The target is Frd2 domain-containing protein, possibly a single domain of it.

Target sequence: METGKTYVLDPAAKKRFIADCPDDNSRMVKLMEQHGSSFKVLDMCYIDGDYFVEKVEMKDGTILDSMDDADEYFELAEGEFRHFLEVDEDAPVVDTQTIHVQVNHKNAAEVIALIKATFGI

Starting minibinder: PPSAVPESPLYRRARALLSRYVERWGDHPDIPFLFIEVFPLPGGKVEIEIILEVPPGRGRKAIRELISLIAEILL

Predicted starting complex, target first:
């Protein structure tokens, strides 16, 4: 992770991220989801050989950091960075089309239709 | 600890097919992001998590192949 870049929690890593620190990380997941899910790193520190993300700006403009309220506490340790994906905000979202689906025997036909509609196929 | 859900023939086939798909398309320049995970469900069923991001007008072959795989595995 780098200051000035934008990241999002990989949906596939969500459970593993929570498992690293269940109480704090489950709260941080809900906090990120409440504020647009992606965040820009505003501040990092280096302590005892590890990098930490200490301050972020969420997609909705909300600032979260490691300094205050237990309910709005936000901090990522370097060992947790592997769960996050870099989002290229400078390649503007020029109709980049994204799906995120859970597909099974009950909804397969509907998901196929959604994929076709989403991508114009 | 007890196994949550045993691997089924469908799970193994879905994992094999979708692993090859990810291998083919996962680093492709037309596919900025691709993630697929297969989960076993009770009764020998599966659930597939798919995250796919493509620019407009690109990756159409990959998308068509994905549709075909979903249909083959689940329909």
């Amino acid at each position: 992770m780098e200051t000035g870049k934008t990241y999002v929690l990989d949906p596939a890593a969500k459970k593993r991220f929570i498992a690293d620190c269940p109480d704090d990380n489950s709260r941080m997941v809900k906090l990120m989801e409440q504020h647009g899910s992606s965040f820009k790193v505003l501040d990092m520190c280096y302590i005892d050989g590890d990098y930490f993300v200490e301050k972020v700006e969420m997609k909705d403009g909300t600032i979260l950091d490691s300094m205050d309220d237990a309910d709005e506490y936000f901090e990522l340790a370097e060992g947790e960075f592997r769960h996050f994906l870099e989002v290229d905000e400078d390649a503007p979202v020029v109709d980049t089309q994204t799906i995120h689906v859970q597909v099974n025997h009950k909804n397969a036909a509907e998901v196929i239709a959604l994929i076709k509609a989403t991508f114009g196929i | 600890p007890p196994s949550a859900v045993p691997e089924s023939p469908l799970y193994r086939r879905a994992r094999a097919l979708l692993s090859r798909y990810v291998e083919r398309w996962g680093d492709h320049p037309d596919i900025p992001f691709l993630f697929i995970e297969v989960f076993p469900l009770p009764g020998g069923k599966v659930e597939i998590e798919i995250i796919l991001e493509v620019p407009p007008g690109r990756g159409r072959k990959a998308i068509r192949e994905l549709i075909s795989l979903i249909a083959e595995i689940l329909l």

All structures and binding outcomes here are computed predictions, not measurements.

Q: Suppose Ile63Val were present in the starting binder's second helix. Would it be predicted to bind more poorly?

A: No, about as well as before. Valine is one carbon smaller but still rests against the target's Phe119 and Ile121, which seems sufficient. The starting design remains the reference, the best so far, on which each variant is built.

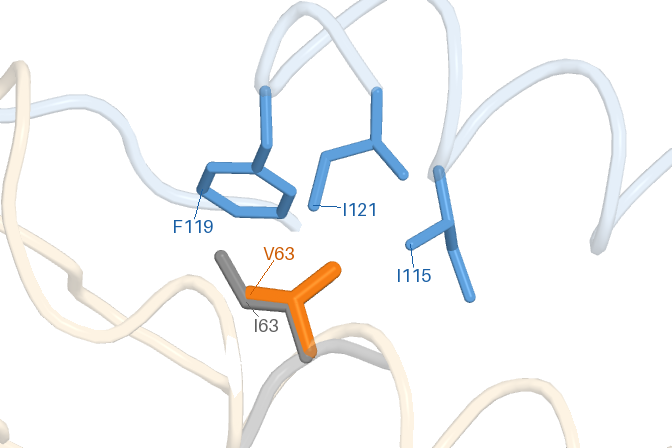
Ile63Val beside target Ile115, Phe119 and Ile121, with the old side chain gray, the new one orange and target residues blue. These views use one predicted model apiece and draw its polar contacts as dashes; the text follows the consensus of the predictions, so the two can differ.

Q: Is predicted binding impaired by Ala71Glu, in the same helix?

A: No, it's preserved. Alanine only grazes the target's Ile112, while the longer glutamate lies against it. The extra contact brings no clear benefit, and the mutation is not kept.

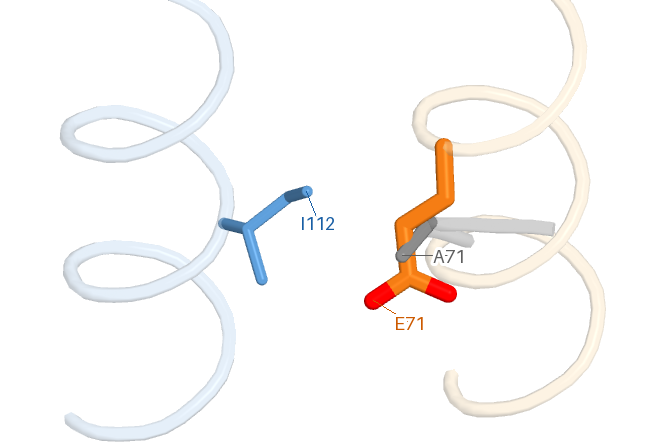
Ala71Glu beside target Ile112.

Q: Does Glu53Asp, in the binder's second strand, favour predicted binding or disfavour it?

A: Neither, it seems. Glutamate leans on the target's Thr96, whereas the shorter aspartate hydrogen-bonds to Thr96 and Thr98. Either acid appears to suit these polar neighbours, and the reference stands.

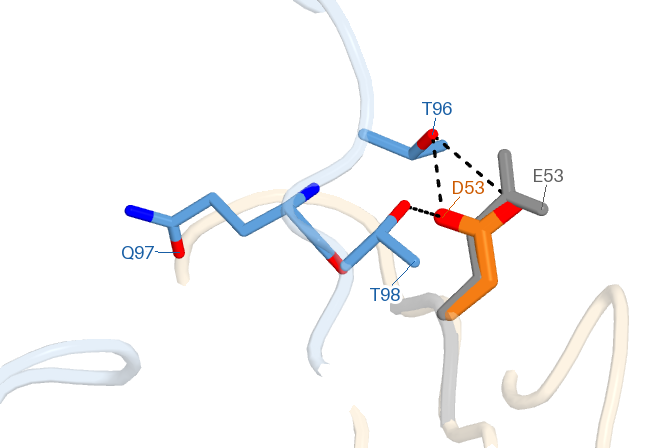
Glu53Asp with target Thr96, Gln97 and Thr98.

Q: May I ask whether Ile70Lys, in the second helix, is bad news for predicted binding?

A: Yes, very bad news, and the variant is dropped. Isoleucine sits against the target's Ile112, but with lysine no reliable complex emerges. A charge is probably costly to bury against this hydrophobic face of the target's helix.

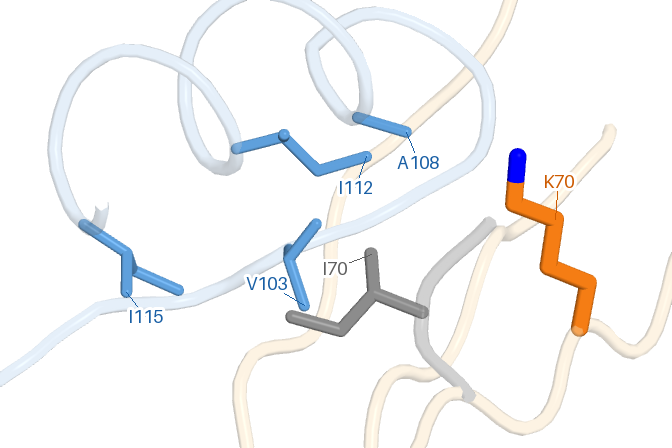
Ile70Lys overlaid on the reference pose, near target Val103, Ala108, Ile112 and Ile115.

Q: Is the variant combining Phe33Asp in the first strand and Arg60Glu in the second helix a gain or a loss for predicted binding?

A: Seemingly neither, so it is not kept. Binder position 33 makes no consistent contact with either side chain. Glu60 gives up arginine's hydrogen bond to the target's Gly120 backbone but still touches Ile121. Elsewhere, binder Glu53 gains contact with target Thr98, and binder Glu49 loses its hydrogen bond to target Gln102.

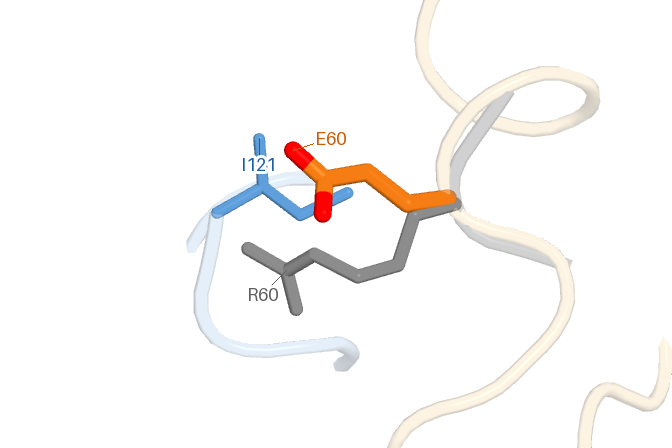
Arg60Glu beside target Ile121.

Q: Is predicted binding lower or higher after Glu47Asn, in the second strand?

A: Essentially the same. Glutamate lies against the target's Gln102 and Asn104 and hydrogen-bonds to the latter. Asparagine bonds to Gln102 instead, while binder Glu49 loses its own bond to that residue. These polar pairings look interchangeable, and Glu47 stays.

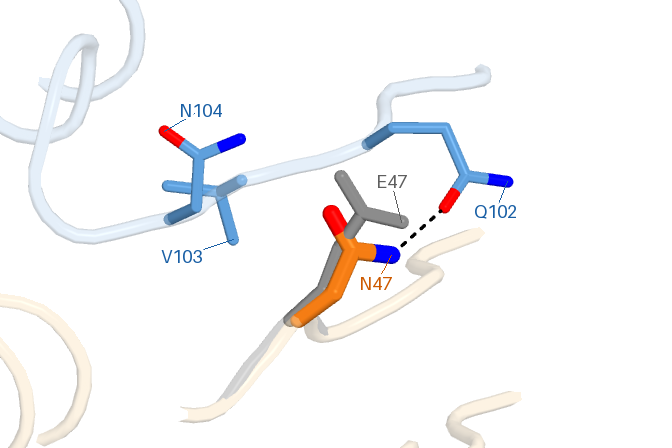
Glu47Asn with target Gln102, Val103 and Asn104.

Q: Suppose Arg60Glu were present alone. Would the binder be a poorer one in the model?

A: No, about as good as before. Again the bond to the target's Gly120 disappears while contact with Ile121 survives. Neither that bond nor the positive charge seems essential. The reference is unchanged.

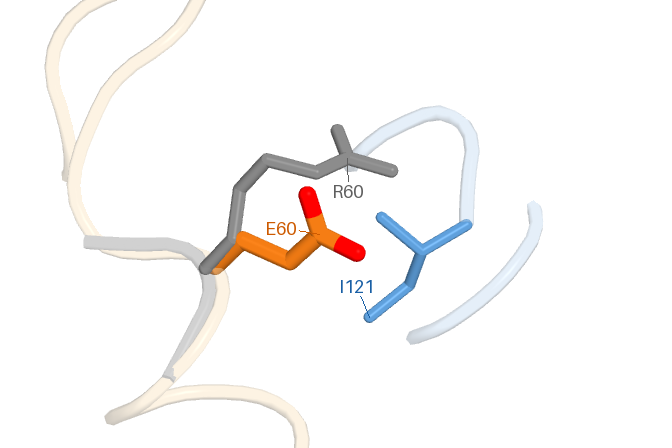
Arg60Glu as a single mutation, beside target Ile121.

Q: Is predicted binding impaired by Arg60Tyr together with Ile67Phe, both in the second helix?

A: Yes, impaired, and the pair is dropped. Tyr60 hydrogen-bonds to the backbone of the target's Phe119 instead of Gly120, and touches Phe119 as well as Ile121. Phe67 keeps isoleucine's contacts with target Ile112, Ile115 and Lys116 and adds Ile121. However, the binder's Ile48 and Leu52 lose side-chain contact with target Val103 and Ile99, respectively. The added bulk may ease the binder's strand away, though neither mutation can be blamed individually.

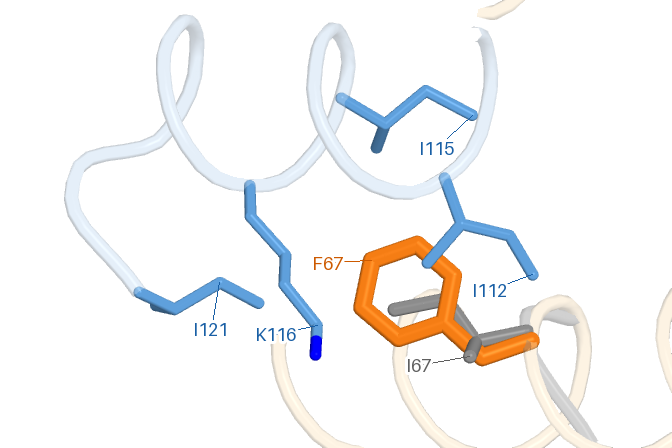
Ile67Phe among target Ile112, Ile115, Lys116 and Ile121.

Q: Does Ile70Val favour binding or disfavour it, as modelled?

A: Neither, apparently. Valine retains the contact with the target's Ile112, and binder Glu53 picks up target Thr98. Set beside the lysine result, this suggests that hydrophobic character matters more here than exact size. Ile70 stays.

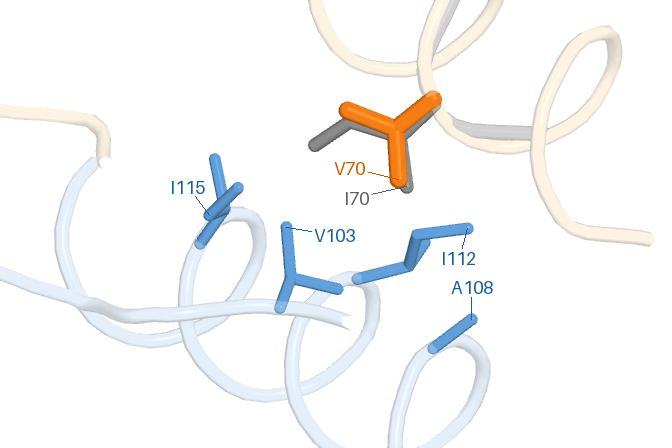
Ile70Val near target Val103, Ala108, Ile112 and Ile115.

Q: Is Pro1Gly, at the binder's N-terminus, bad news for predicted binding?

A: No, it's good news, and this variant becomes the reference. Neither proline nor glycine touches the target consistently, so the contacts do not explain the gain.

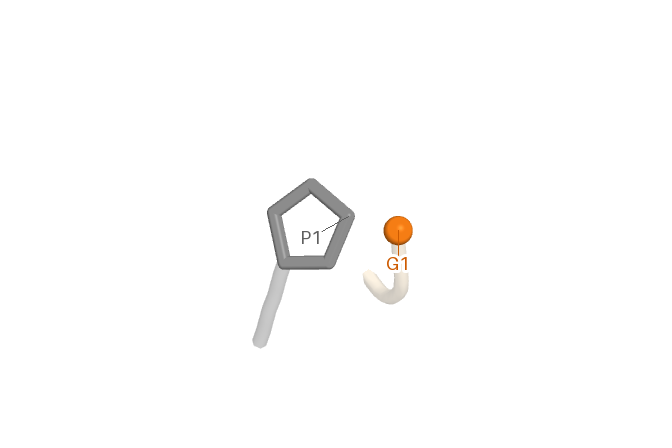
Pro1Gly, with no target residue close enough to be drawn.

Q: Would you kindly tell me whether Ile70Glu is a predicted gain or loss?

A: Seemingly a large loss, so it is discarded. The isoleucine that lay against the target's Ile112 is gone, and the binder cannot be placed with confidence. With both lysine and glutamate faring badly and valine tolerated, the likely problem is buried charge of either sign.

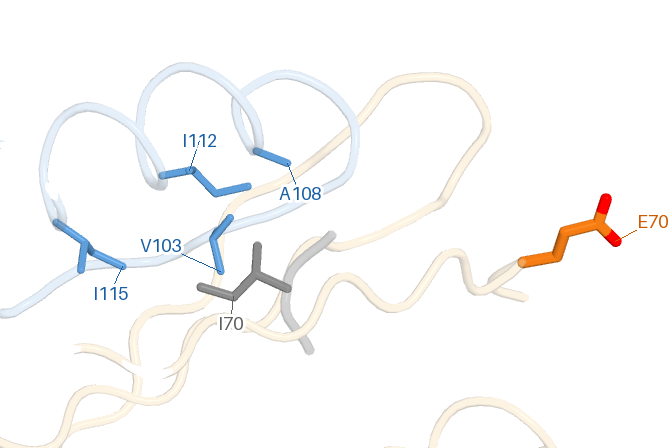
Ile70Glu overlaid on the reference pose, near target Val103, Ala108, Ile112 and Ile115.

Q: Is computed binding lower or higher after Pro56Val, in the loop following the second strand?

A: Higher, and Val56 joins Gly1 in the new reference. Proline simply rests on the target's Asp95. Valine keeps that contact, reaches Gln97 and forms a backbone-to-backbone hydrogen bond with Asp95, while binder Glu53 gains contact with target Thr98. Unlike proline, valine has a backbone NH to donate, which plausibly extends the pairing between the binder's strand and the target's.

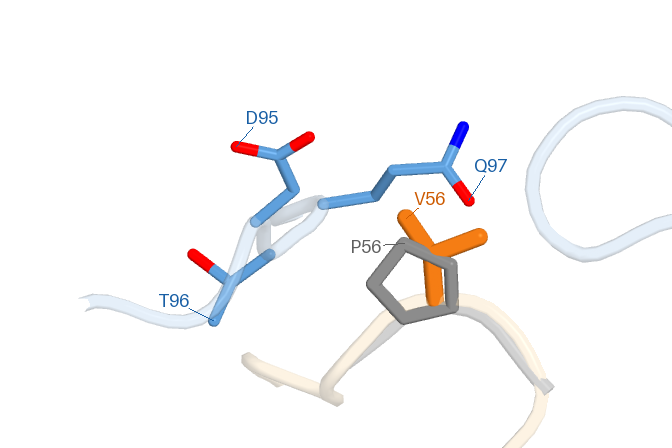
Pro56Val with target Asp95, Thr96 and Gln97.

Q: Suppose Ile63Val were made in this reference. Would it be expected to bind more poorly?

A: No, about as well as before. Both side chains again meet the target's Phe119 and Ile121, so the extra carbon seems dispensable here too. The mutation is not kept.

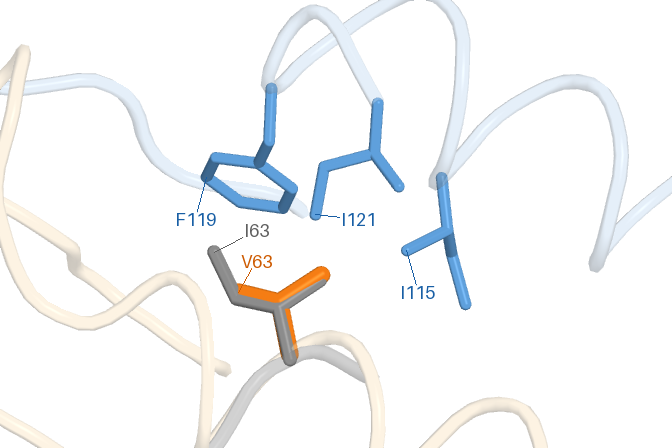
Ile63Val beside target Ile115, Phe119 and Ile121.

Q: Is modelled binding impaired by Val46Ala, in the second strand?

A: No, it's preserved. Valine and alanine both only brush the target's Val103, Asn104 and His105, so there is probably little to lose. The reference keeps Val46.

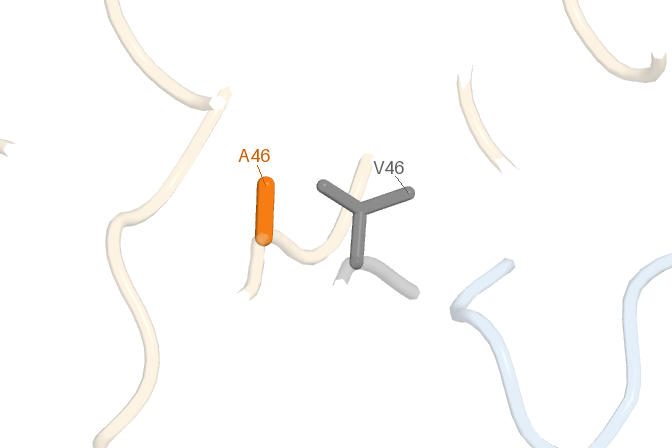
Val46Ala, with no target residue near enough to be drawn.

Q: Does Ile48Lys, further along that strand, favour predicted binding or disfavour it?

A: It strongly disfavours it and is dropped. Isoleucine engages the target's Val103 through both backbone hydrogen bonding and side-chain packing, while the lysine variant yields no trustworthy arrangement. Lysine could offer the same backbone bond, so the likely trouble is its charge in a hydrophobic site.

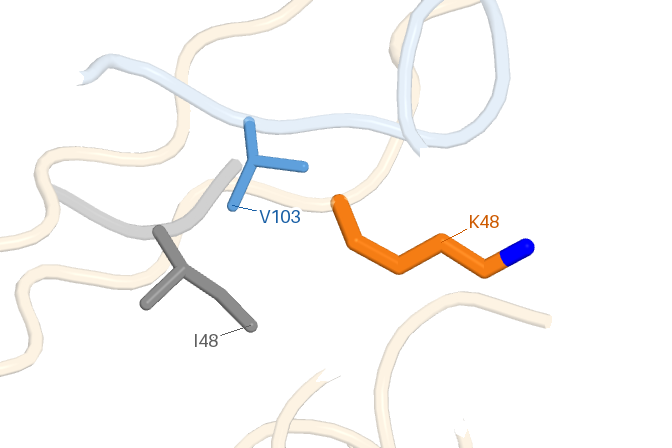
Ile48Lys overlaid on the reference pose, beside target Val103.

Q: Might I ask whether Glu49Ala, next door, is bad news for predicted binding?

A: No, neither good nor bad. Glutamate hydrogen-bonds to the target's His100 and lies against His100 and Gln102, whereas alanine only skims Val101 and Gln102. Neighbouring side chains point to opposite faces of a strand, and this polar face seems the more forgiving. Glu49 stays.

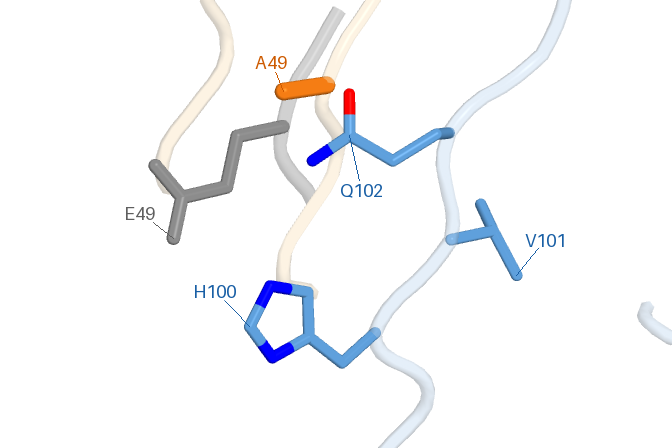
Glu49Ala with target His100, Val101 and Gln102.

Q: Is Leu75Arg, at the binder's C-terminus, a gain or a loss for predicted binding?

A: Seemingly a wash, and it is not kept. Leucine touches the target's Ala108 and arginine finds no lasting partner, while binder Leu74 gains contact with target His105. At the chain's end, a charge can presumably turn towards water.

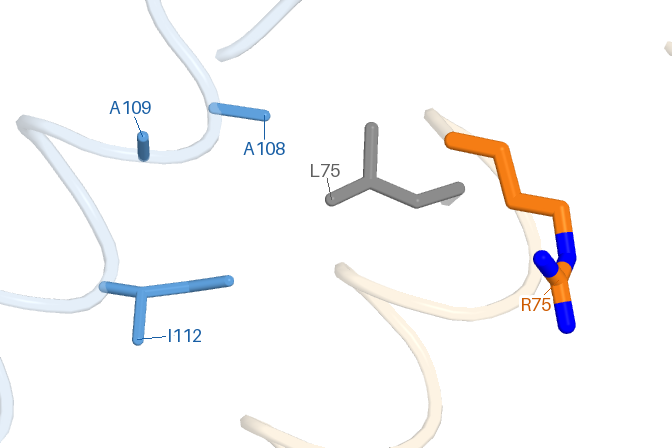
Leu75Arg near target Ala108, Ala109 and Ile112.

Q: Is predicted binding lower or higher after Pro55Leu, at the end of the second strand, together with Ala71Glu?

A: Higher, and both are kept. Proline packs against the target's Val94 and Thr96, whereas leucine only lightly touches these, Pro11 and Asp95. Glu71 again firms up contact with target Ile112. Binder Val56 gains target Thr96, though binder Glu53 comes near the like-charged target Glu33. Ala71Glu alone was neutral in an earlier reference, but Pro55Leu is never tested alone, so the credit stays with the pair. The contacts offer no clear explanation.

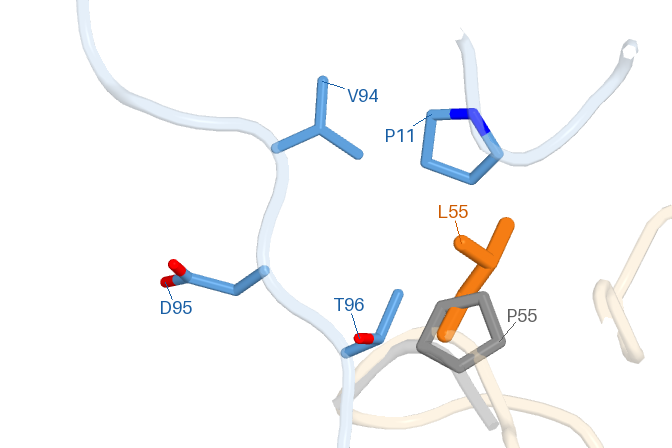
Pro55Leu with target Pro11, Val94, Asp95 and Thr96.

The best design carries Pro1Gly, Pro55Leu, Pro56Val and Ala71Glu. It is predicted to bind far better than the start, with a confidently modelled interface.

Final sequence: GPSAVPESPLYRRARALLSRYVERWGDHPDIPFLFIEVFPLPGGKVEIEIILEVLVGRGRKAIRELISLIEEILL

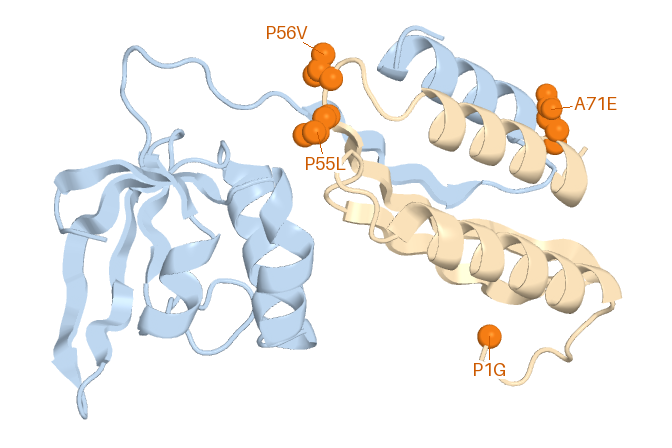
The final complex, with the target pale blue, the binder pale orange and side chains that differ from the start as orange spheres.

Q: What do the predictions say this target wants from a binder?

A: They favour a strand paired with the target's own, backed by a hydrophobic helix face. Binder Ile48, Ile50, Leu52, Val54 and Val56 form backbone bonds with target Val103, Val101, Ile99, Gln97 and Asp95, respectively. Position 48 appears to need a hydrophobic side chain, and valine is favoured over proline at 56.

On the helix, binder Ile63, Ile67, Ile70 and Leu74 cover target Ala108, Ile112, Ile115, Phe119 and Ile121. Isoleucine or valine serves at 63 and 70. Positions 46, 47, 49, 53, 60 and 75 look more permissive, and glutamate is accepted at 71.

The final model also has a salt bridge from binder Glu53 to target Lys14, backbone bonds from binder Gly26, His28 and Ile31 to target Lys15, and binder Pro32 and Phe33 against target Pro11, Lys14 and Ile18. No variant isolates the value of these contacts.

The predictions argue against lysine at 48, either charge at 70, and combining tyrosine at 60 with phenylalanine at 67.